# Side-chain replacements in a minibinder against a DUF2225 protein

The binder covered a helical face of a DUF2225 domain-containing protein from Flavobacteriales, where aromatic and aliphatic side chains lay among acidic and basic ones. The 63-residue minibinder met this surface mainly with its second and fourth helices.

Target sequence: MKPFKNKVFCYDCGRQKMLFETEVKAQTFMRFNNEEIESVNGYAPIRSYFCNVCCGWHLTSKMGEAYISPKTEKILEEYETAKRLKAERKALKLVQEKEKKEILLKIICIAENNIKIMEFSSGSKYAALFDETVTLLEKIKSIKANFKGSNQRKRQIEIKLSLLAEKFRNSRESLM

Starting binder sequence: SDDDFDFDRIRNFGAFEQLMLFDRLARAGNARRLRQLYRLFARSGRSSFIRRQLRRAIERVER

The predicted pose of the binder on its target:
Amino acid sequence: MKPFKNKVFCYDCGRQKMLFETEVKAQTFMRFNNEEIESVNGYAPIRSYFCNVCCGWHLTSKMGEAYISPKTEKILEEYETAKRLKAERKALKLVQEKEKKEILLKIICIAENNIKIMEFSSGSKYAALFDETVTLLEKIKSIKANFKGSNQRKRQIEIKLSLLAEKFRNSRESLM
Amino acid sequence: SDDDFDFDRIRNFGAFEQLMLFDRLARAGNARRLRQLYRLFARSGRSSFIRRQLRRAIERVER
């Protein structure tokens, strides 16, 4: 039997108790050592419980219903509340990412359609579509979202808009 | 040569009208005005597309 290094004086129950960092460690200790403990002492621990005074897990040989101290209940409630809030934040983040992707797709489609219309437009309609498409391109660059092929489509919008600007300049040059 | 460019007015032009101005200055070989606009647009700095078109206009004049 090794020198006792896991035992502490528990001010909650007024006895020396083993102290384990986790429930798994406490359960593992019982699984591997209970036969020896029973042979030496005539009894062995049958369950583990959390002690918030010692901030760790103790063993007991007493059979009883699941006793949880009021302080332990409060800690467990706080843990469950924190876990629920973390899950809610994660779910909200997923919804927000989906919404960003939907907005990005809509804007990309509008910009691509504007470019198609501009190929057969002139005058004030052409200028208005050009201005709108430049604004949409800036929006597309500012949205922090991606989907399959979105980066290629963003690049193609800018390239096509540049080519339309060049085509217009060349048309004016030939009229000189 | 007119040195009283109204940058606040030019900045408020639509993108297409700004490109028309850049083209007119480039056809006139006016690299000085184009570079002046580039510095002013860089400071006010919103549309990376417009600044890129302005740089291309400068490159056309200078080689």

All structures and binding outcomes here were computational predictions, and none was measured. Each mutant was made from, and compared with, the best design up to that point, called the parent.

## Helix 2 and the loop before it

With arginine in place of Gly14, the binder was predicted to bind more tightly. Glycine, in the loop before helix 2, had only grazed the target's Asp131, whereas arginine formed a salt bridge with it. The binder's Leu19 also picked up a contact with target Ala165. Pairing a nearby carboxylate from a position that had lacked a side chain was the likely benefit, and this mutant became the parent.

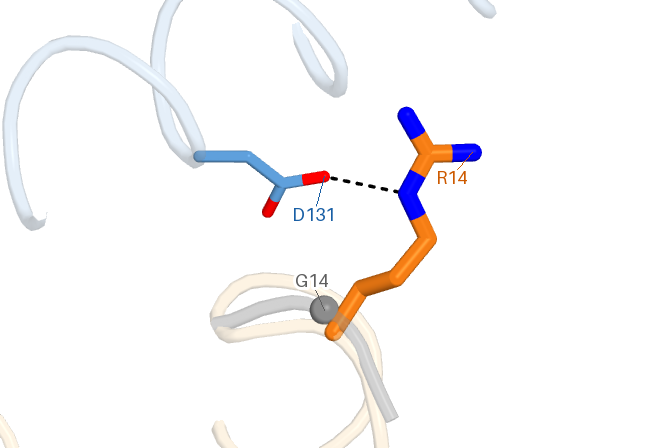
Arginine in place of Gly14 beside Asp131, with the old residue in gray, the new one in orange and the target in blue. In every panel, a dashed line is a polar contact in that particular model; some don't hold up in repeat predictions, and the text doesn't count them.

Tryptophan in place of Asp23, in helix 2, was predicted to be tolerated, without a gain. Aspartate had just brushed the target's Arg169, while the indole lay against Glu166, Phe168 and Arg169 and hydrogen-bonded to the backbone of Ala165. However, the binder shifted, and its Arg27 traded contacts with target Arg172, Glu173 and Met176 for Asn170 and Ser171. Gains and losses may have cancelled, and Asp23 stayed.

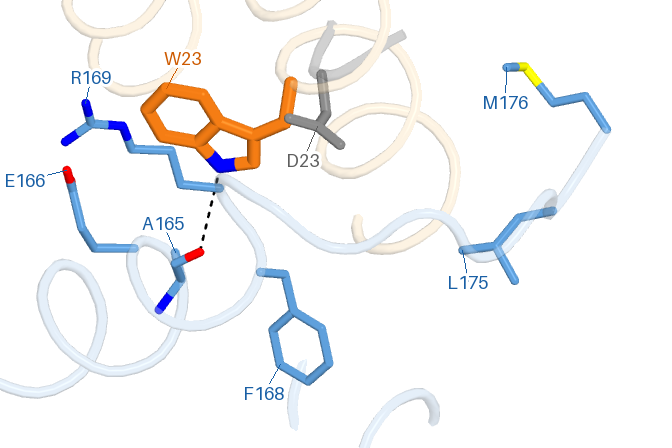
Tryptophan in place of Asp23, with target Ala165, Glu166, Phe168 and Arg169 among the residues drawn.

A mutant with isoleucine in place of Arg24, glutamine in place of Ser48 and asparagine in place of Gln53 scored far below the parent. It could not be placed reliably on the target. Arg24 had made no lasting contact, but in helix 4 Ser48 had hydrogen-bonded to target Lys141 and Gln53 to target Ser162. Changing side-chain length could have broken either bond, though no single replacement could be blamed.

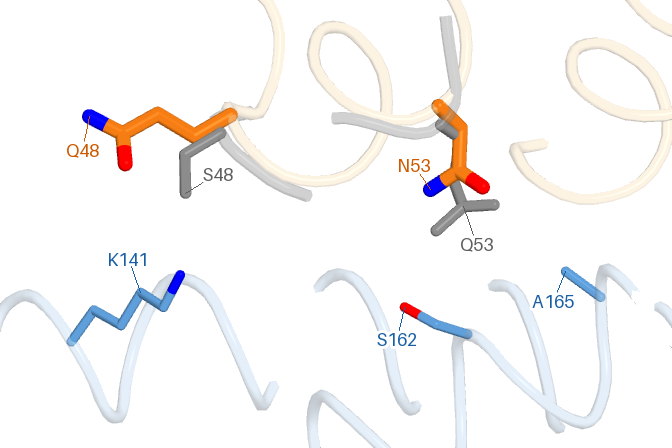
Glutamine in place of Ser48 and asparagine in place of Gln53, with target Lys141, Ser162 and Ala165.

Aspartates in place of both Leu25 and Arg27 were predicted to be severely damaging, and no dependable complex emerged. Arg27 had hydrogen-bonded to the backbone of target Arg169 and Arg172 and rested against Arg172, Glu173 and Met176. A short, acidic side chain would probably lose that reach and repel Glu173. Leu25 had no stable target contact, but a charge there might have disturbed the binder's fold.

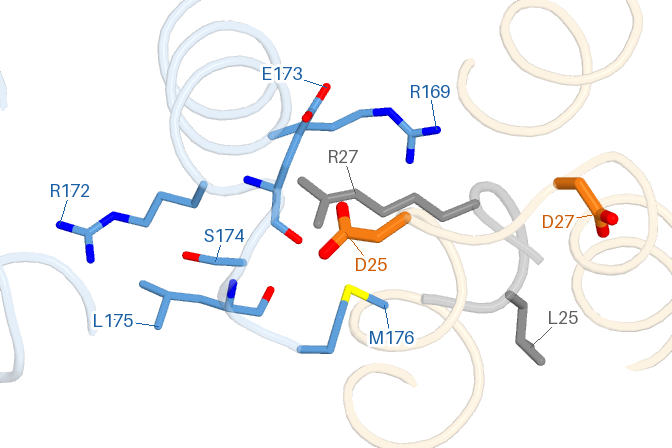
Aspartates in place of Leu25 and Arg27, overlaid on the parent's pose near target Arg169, Arg172, Glu173 and Met176.

## The aromatic patch and its charged border

Alanine in place of Phe16 was predicted to impair binding drastically. In the parent, this helix 2 ring had nestled among the target's Tyr126, Ala127, Phe130 and Phe168, while its backbone hydrogen-bonded to Asp131. The mutant had no trustworthy binding mode, plausibly because a methyl group could fill so little of that aromatic patch.

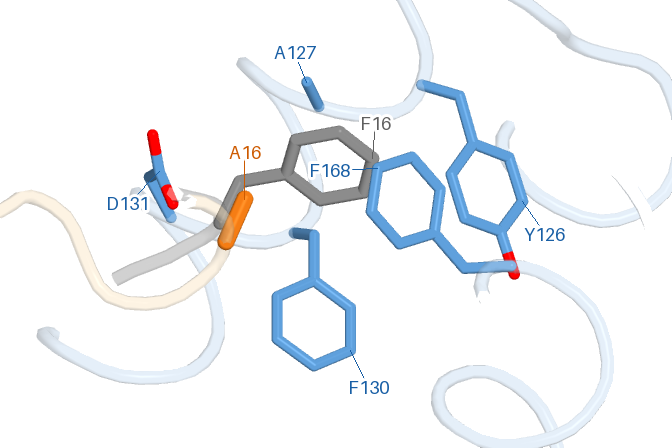
Alanine in place of Phe16, with target Tyr126, Ala127, Phe130, Asp131 and Phe168.

With methionine in place of Phe49 and histidine in place of Arg52, both in helix 4, the binder was predicted to bind more weakly. Methionine kept the ring's contacts with target Glu158, Leu161 and Ser162 but lost Phe130, Val134 and Leu137. Histidine gave up the salt bridge to Glu158 and only skimmed Ser162 and Glu166. New contacts, including a salt bridge from binder Arg56 to Glu166, apparently did not compensate. Either replacement could have caused the decline.

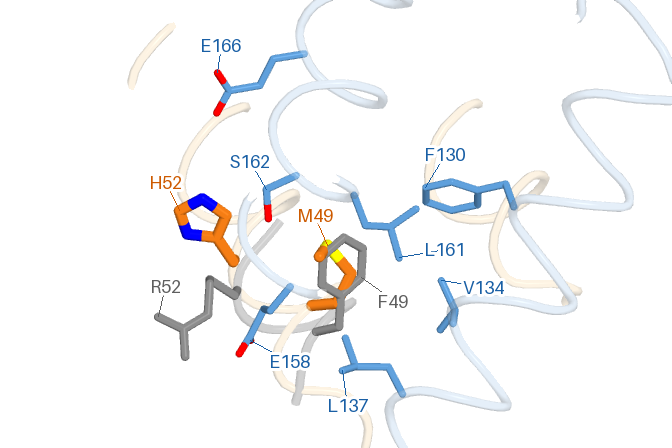
Methionine in place of Phe49 and histidine in place of Arg52, with target residues including Phe130, Val134, Leu137 and Glu158.

Aspartate in place of Leu19, together with glutamine in place of Arg46, was predicted to improve binding. Leucine had lain against target Phe130 and Ala165. Aspartate kept the Phe130 contact and formed a salt bridge with Arg169, suiting a spot where nonpolar surface met a positive charge. Binder Arg27 also rearranged, pairing with Glu173 and hydrogen-bonding to Asn170. Loop position 46 had no persistent target contact either way, so Asp19 offered the more direct explanation, but it was never tested alone. Both were carried forward.

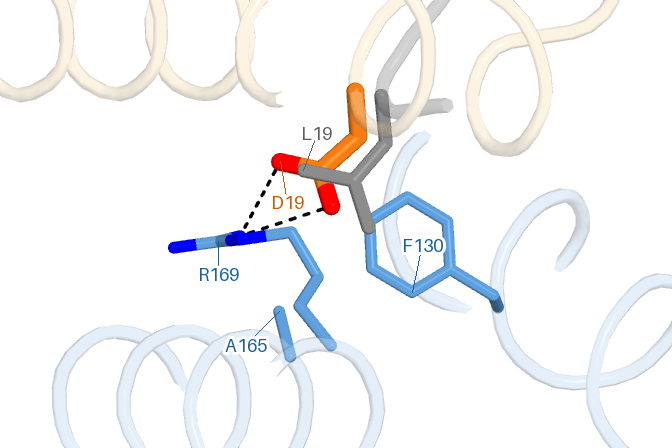
Aspartate in place of Leu19, with target Phe130, Ala165 and Arg169.

Leucine in place of Ile50 left predicted binding about the same. Isoleucine had sat in helix 4 at the fringe of target Phe130 and Val134. Leucine leaned more fully on Val134, while binder Arg27 lost some packing with Glu173. The position seemed to accept either isomer, and Ile50 was retained.

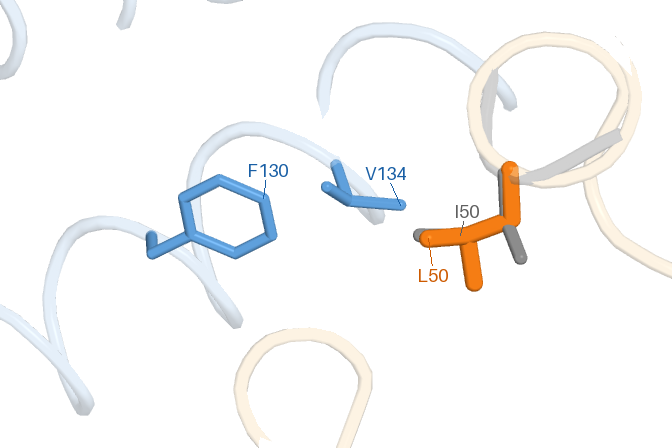
Leucine in place of Ile50, with target Phe130 and Val134.

The mutant carrying valine in place of Arg52 scored far below the parent, and its position on the target was uncertain. Arginine had formed a salt bridge with target Glu158, which a short, uncharged side chain could not replace. Valine's poor fit to helices may have added to the cost. The earlier histidine mutant had lost this same ion pair.

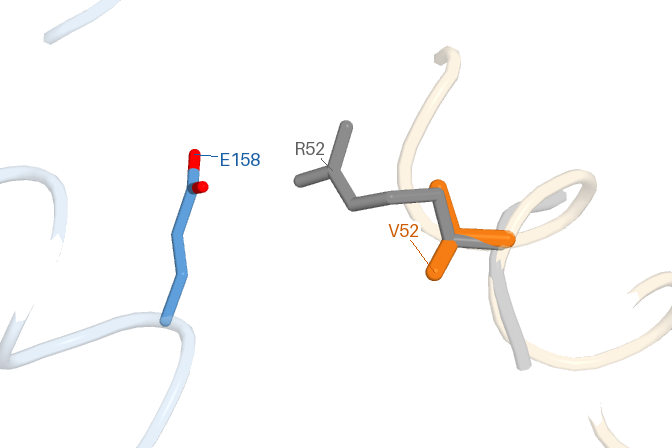
Valine in place of Arg52, overlaid on the parent's pose beside target Glu158.

Glutamine in place of Ala15, combined with glutamate in place of Asp19, was predicted to make the binder bind far more weakly. No convincing arrangement was found. Ala15 had fitted against target Phe130 and Val134, with a backbone hydrogen bond to Asp131, and a long polar side chain may have crowded that spot. Glutamate preserved the charge at 19, but its extra length might have upset the pairing with Arg169. The two effects could not be separated.

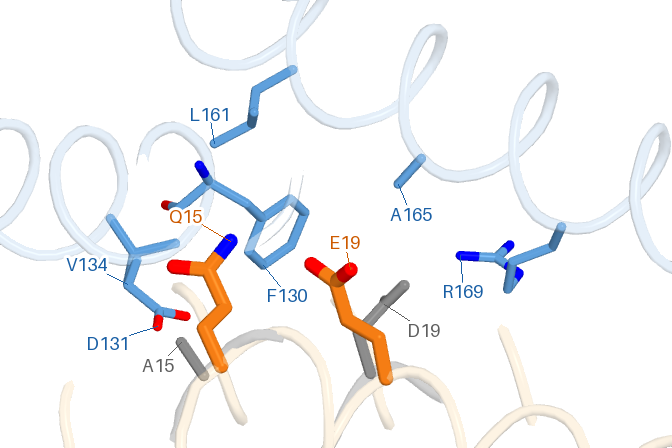
Glutamine in place of Ala15 and glutamate in place of Asp19, overlaid on the parent's pose near target Phe130, Asp131, Val134 and Arg169.

Proline in place of Ala15 was predicted to be neutral. Lacking an amide hydrogen, it lost the backbone bond to target Asp131, but its ring pressed against Phe130, Asp131 and Val134. Proline often sits comfortably at the start of a helix, as here, and the packing may have offset the lost bond. The parent kept alanine.

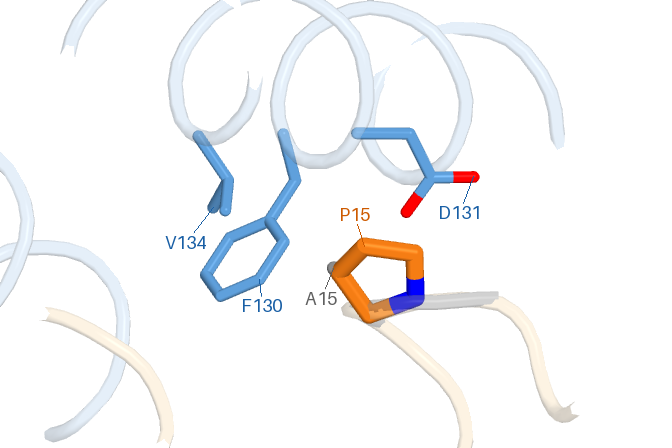
Proline in place of Ala15, with target Phe130, Asp131 and Val134.

## Helix 4 and the connecting loops

Glutamate in place of Phe49 was predicted to be highly damaging, leaving no well-defined complex. The ring had occupied a largely nonpolar surface made by target Phe130, Val134, Leu137, Leu161 and Ser162. Burying a carboxylate there would presumably cost hydration as well as packing, with acidic Glu158 close by.

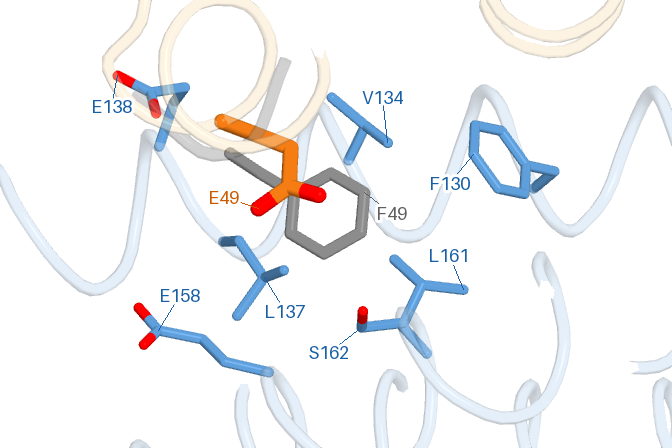
Glutamate in place of Phe49, overlaid on the parent's pose among target residues including Phe130, Val134, Leu137 and Leu161.

With aspartate in place of Asn30, the mutant scored level with the parent. Neither side chain made a lasting target contact from this loop, so the added charge probably had little to act on. It was not kept.

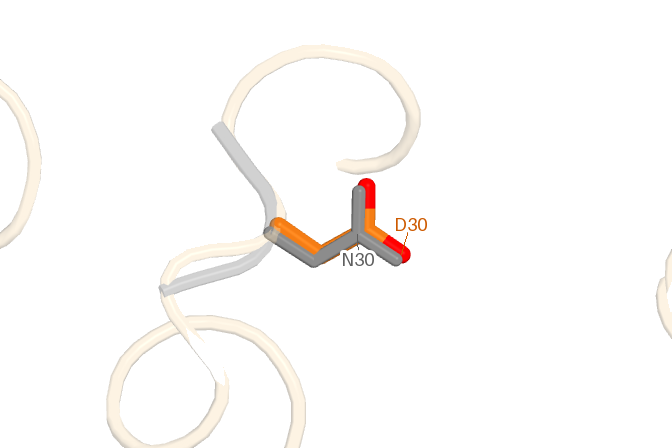
Aspartate in place of Asn30, with no target residue near enough to be drawn.

Arginine in place of Ser47, just before helix 4, was predicted to impair binding. Serine had sat against target Glu138 and hydrogen-bonded to it. Despite its complementary charge, arginine hardly reached that residue, although the backbone of binder Phe49 gained a bond to it. A small side chain seemed better suited to such a close partner.

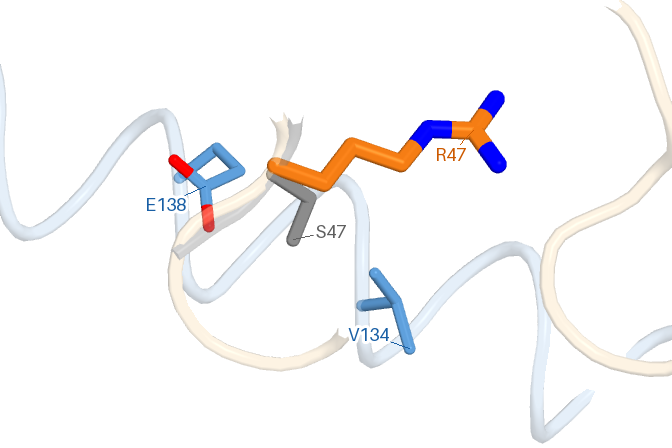
Arginine in place of Ser47, with target Val134 and Glu138.

## Positions at and away from the interface

A mutant with methionine in place of Phe5, proline in place of Ala15 and leucine in place of Gln18 scored above the parent. Proline again exchanged the backbone bond for packing on target Phe130, Asp131 and Val134, and binder Ser47 lost its hydrogen bond to Glu138. Loop position 5 and helix 2 position 18 had no consistent target contact before or after. Since proline alone had been neutral, the other replacements or the combination presumably mattered, but the contacts did not explain how. All three entered the parent.

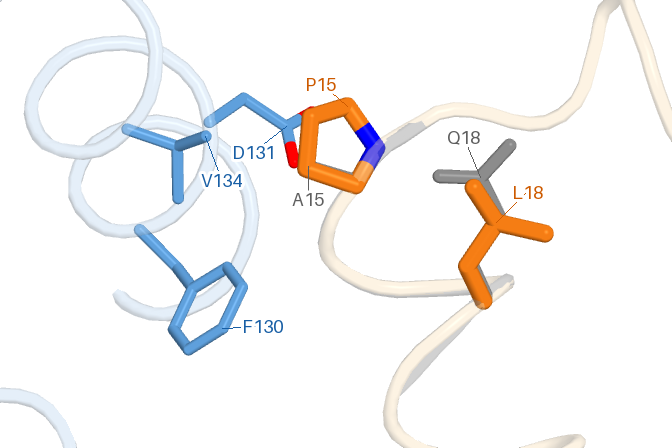
Proline in place of Ala15 and leucine in place of Gln18, with target Phe130, Asp131 and Val134.

Alanine in place of Phe16, tried on this new parent, was predicted to weaken binding. This time the complex held together, and the drop was smaller than before. Alanine kept target Ala127, Phe130 and the backbone bond to Asp131, but lost Tyr126 and Phe168. Binder Arg27 also lost its bond to Asn170. The intervening replacements may have cushioned the loss of the ring.

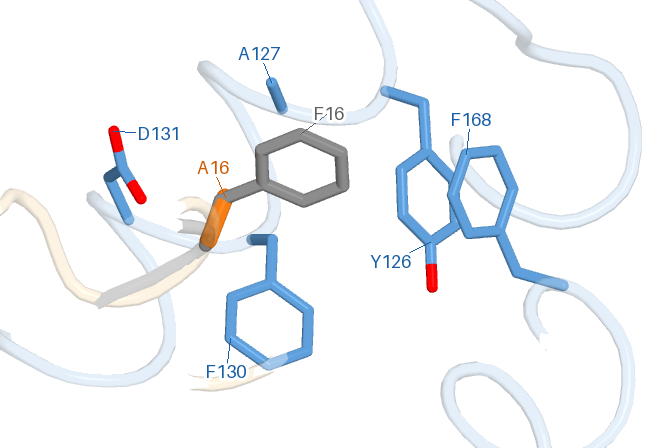
Alanine in place of Phe16 in the updated parent, with target Tyr126, Ala127, Phe130, Asp131 and Phe168.

With proline in place of Arg14, tyrosine in place of Phe49 and glutamine in place of Arg60, the mutant was predicted to bind more weakly. Proline forfeited the salt bridge to target Asp131. Tyrosine hydrogen-bonded to the backbone of Ser162 and touched Glu158, but lost Phe130. Glutamine removed a positive charge from beside target Arg169 without making a stable contact. The lost salt bridge was a reasonable suspect, given the earlier gain from Arg14, though tyrosine could have contributed.

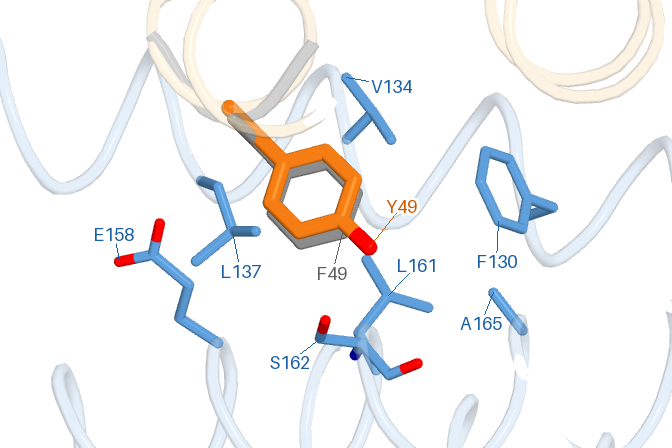
Tyrosine in place of Phe49, with target residues including Phe130, Val134, Leu137, Leu161 and Ser162.

Aspartate in place of Glu59 made no appreciable difference to predicted binding. This helix 4 position had no steady partner on the target with either side chain, and the charge was conserved. Glu59 remained.

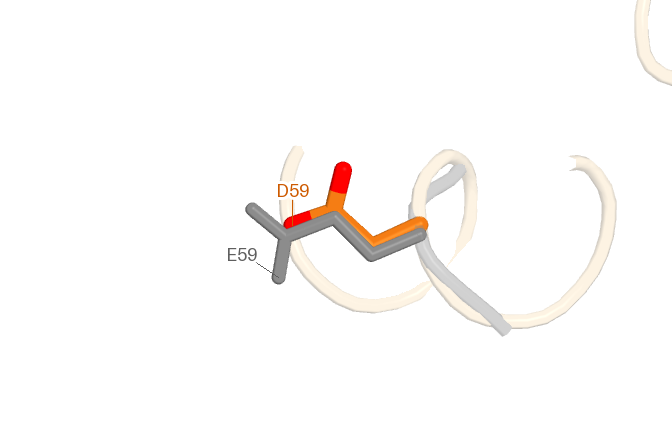
Aspartate in place of Glu59, with no target residue close enough to be shown.

## The whole interface

The best design carried Met5, Arg14, Pro15, Leu18, Asp19 and Gln46. It was predicted to bind far more tightly than the starting binder, and its interface was modelled with confidence.

Final binder sequence: SDDDMDFDRIRNFRPFELDMLFDRLARAGNARRLRQLYRLFARSGQSSFIRRQLRRAIERVER

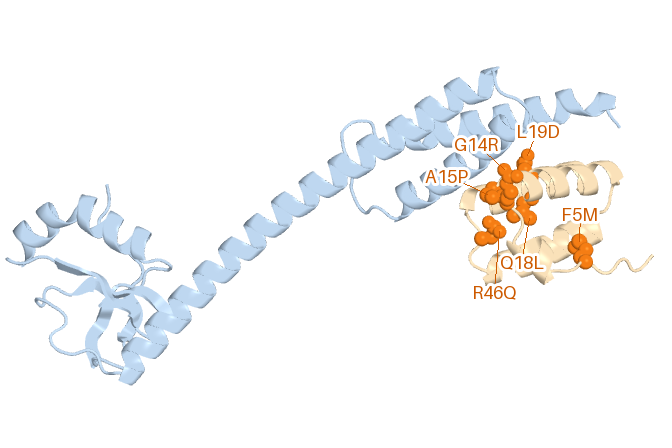
The final complex, with the target in pale blue, the binder in pale orange and side chains that differ from the start as orange spheres.

For this target, the predictions favored two phenylalanines on the binder: Phe16 against target Tyr126, Phe130 and Phe168, and Phe49 against Phe130, Val134, Leu137 and Leu161. Around them, they favored matched charges, with binder Arg14 facing Asp131 and Arg52 facing Glu158. Asp19 facing Arg169 and Arg27 facing Glu173 fitted the same pattern, although their support came from combined replacements. Position 15 accepted a compact alanine or proline, and position 47 did better with serine than with arginine beside Glu138.

The changes to avoid were shrinking Phe16, putting an acid at 49 and stripping the charge from 52. Extra contacts alone, as with tryptophan at 23, brought no predicted gain. The favored binder covered the nonpolar patch with aromatic rings and met the surrounding charges with side chains of opposite sign and suitable reach.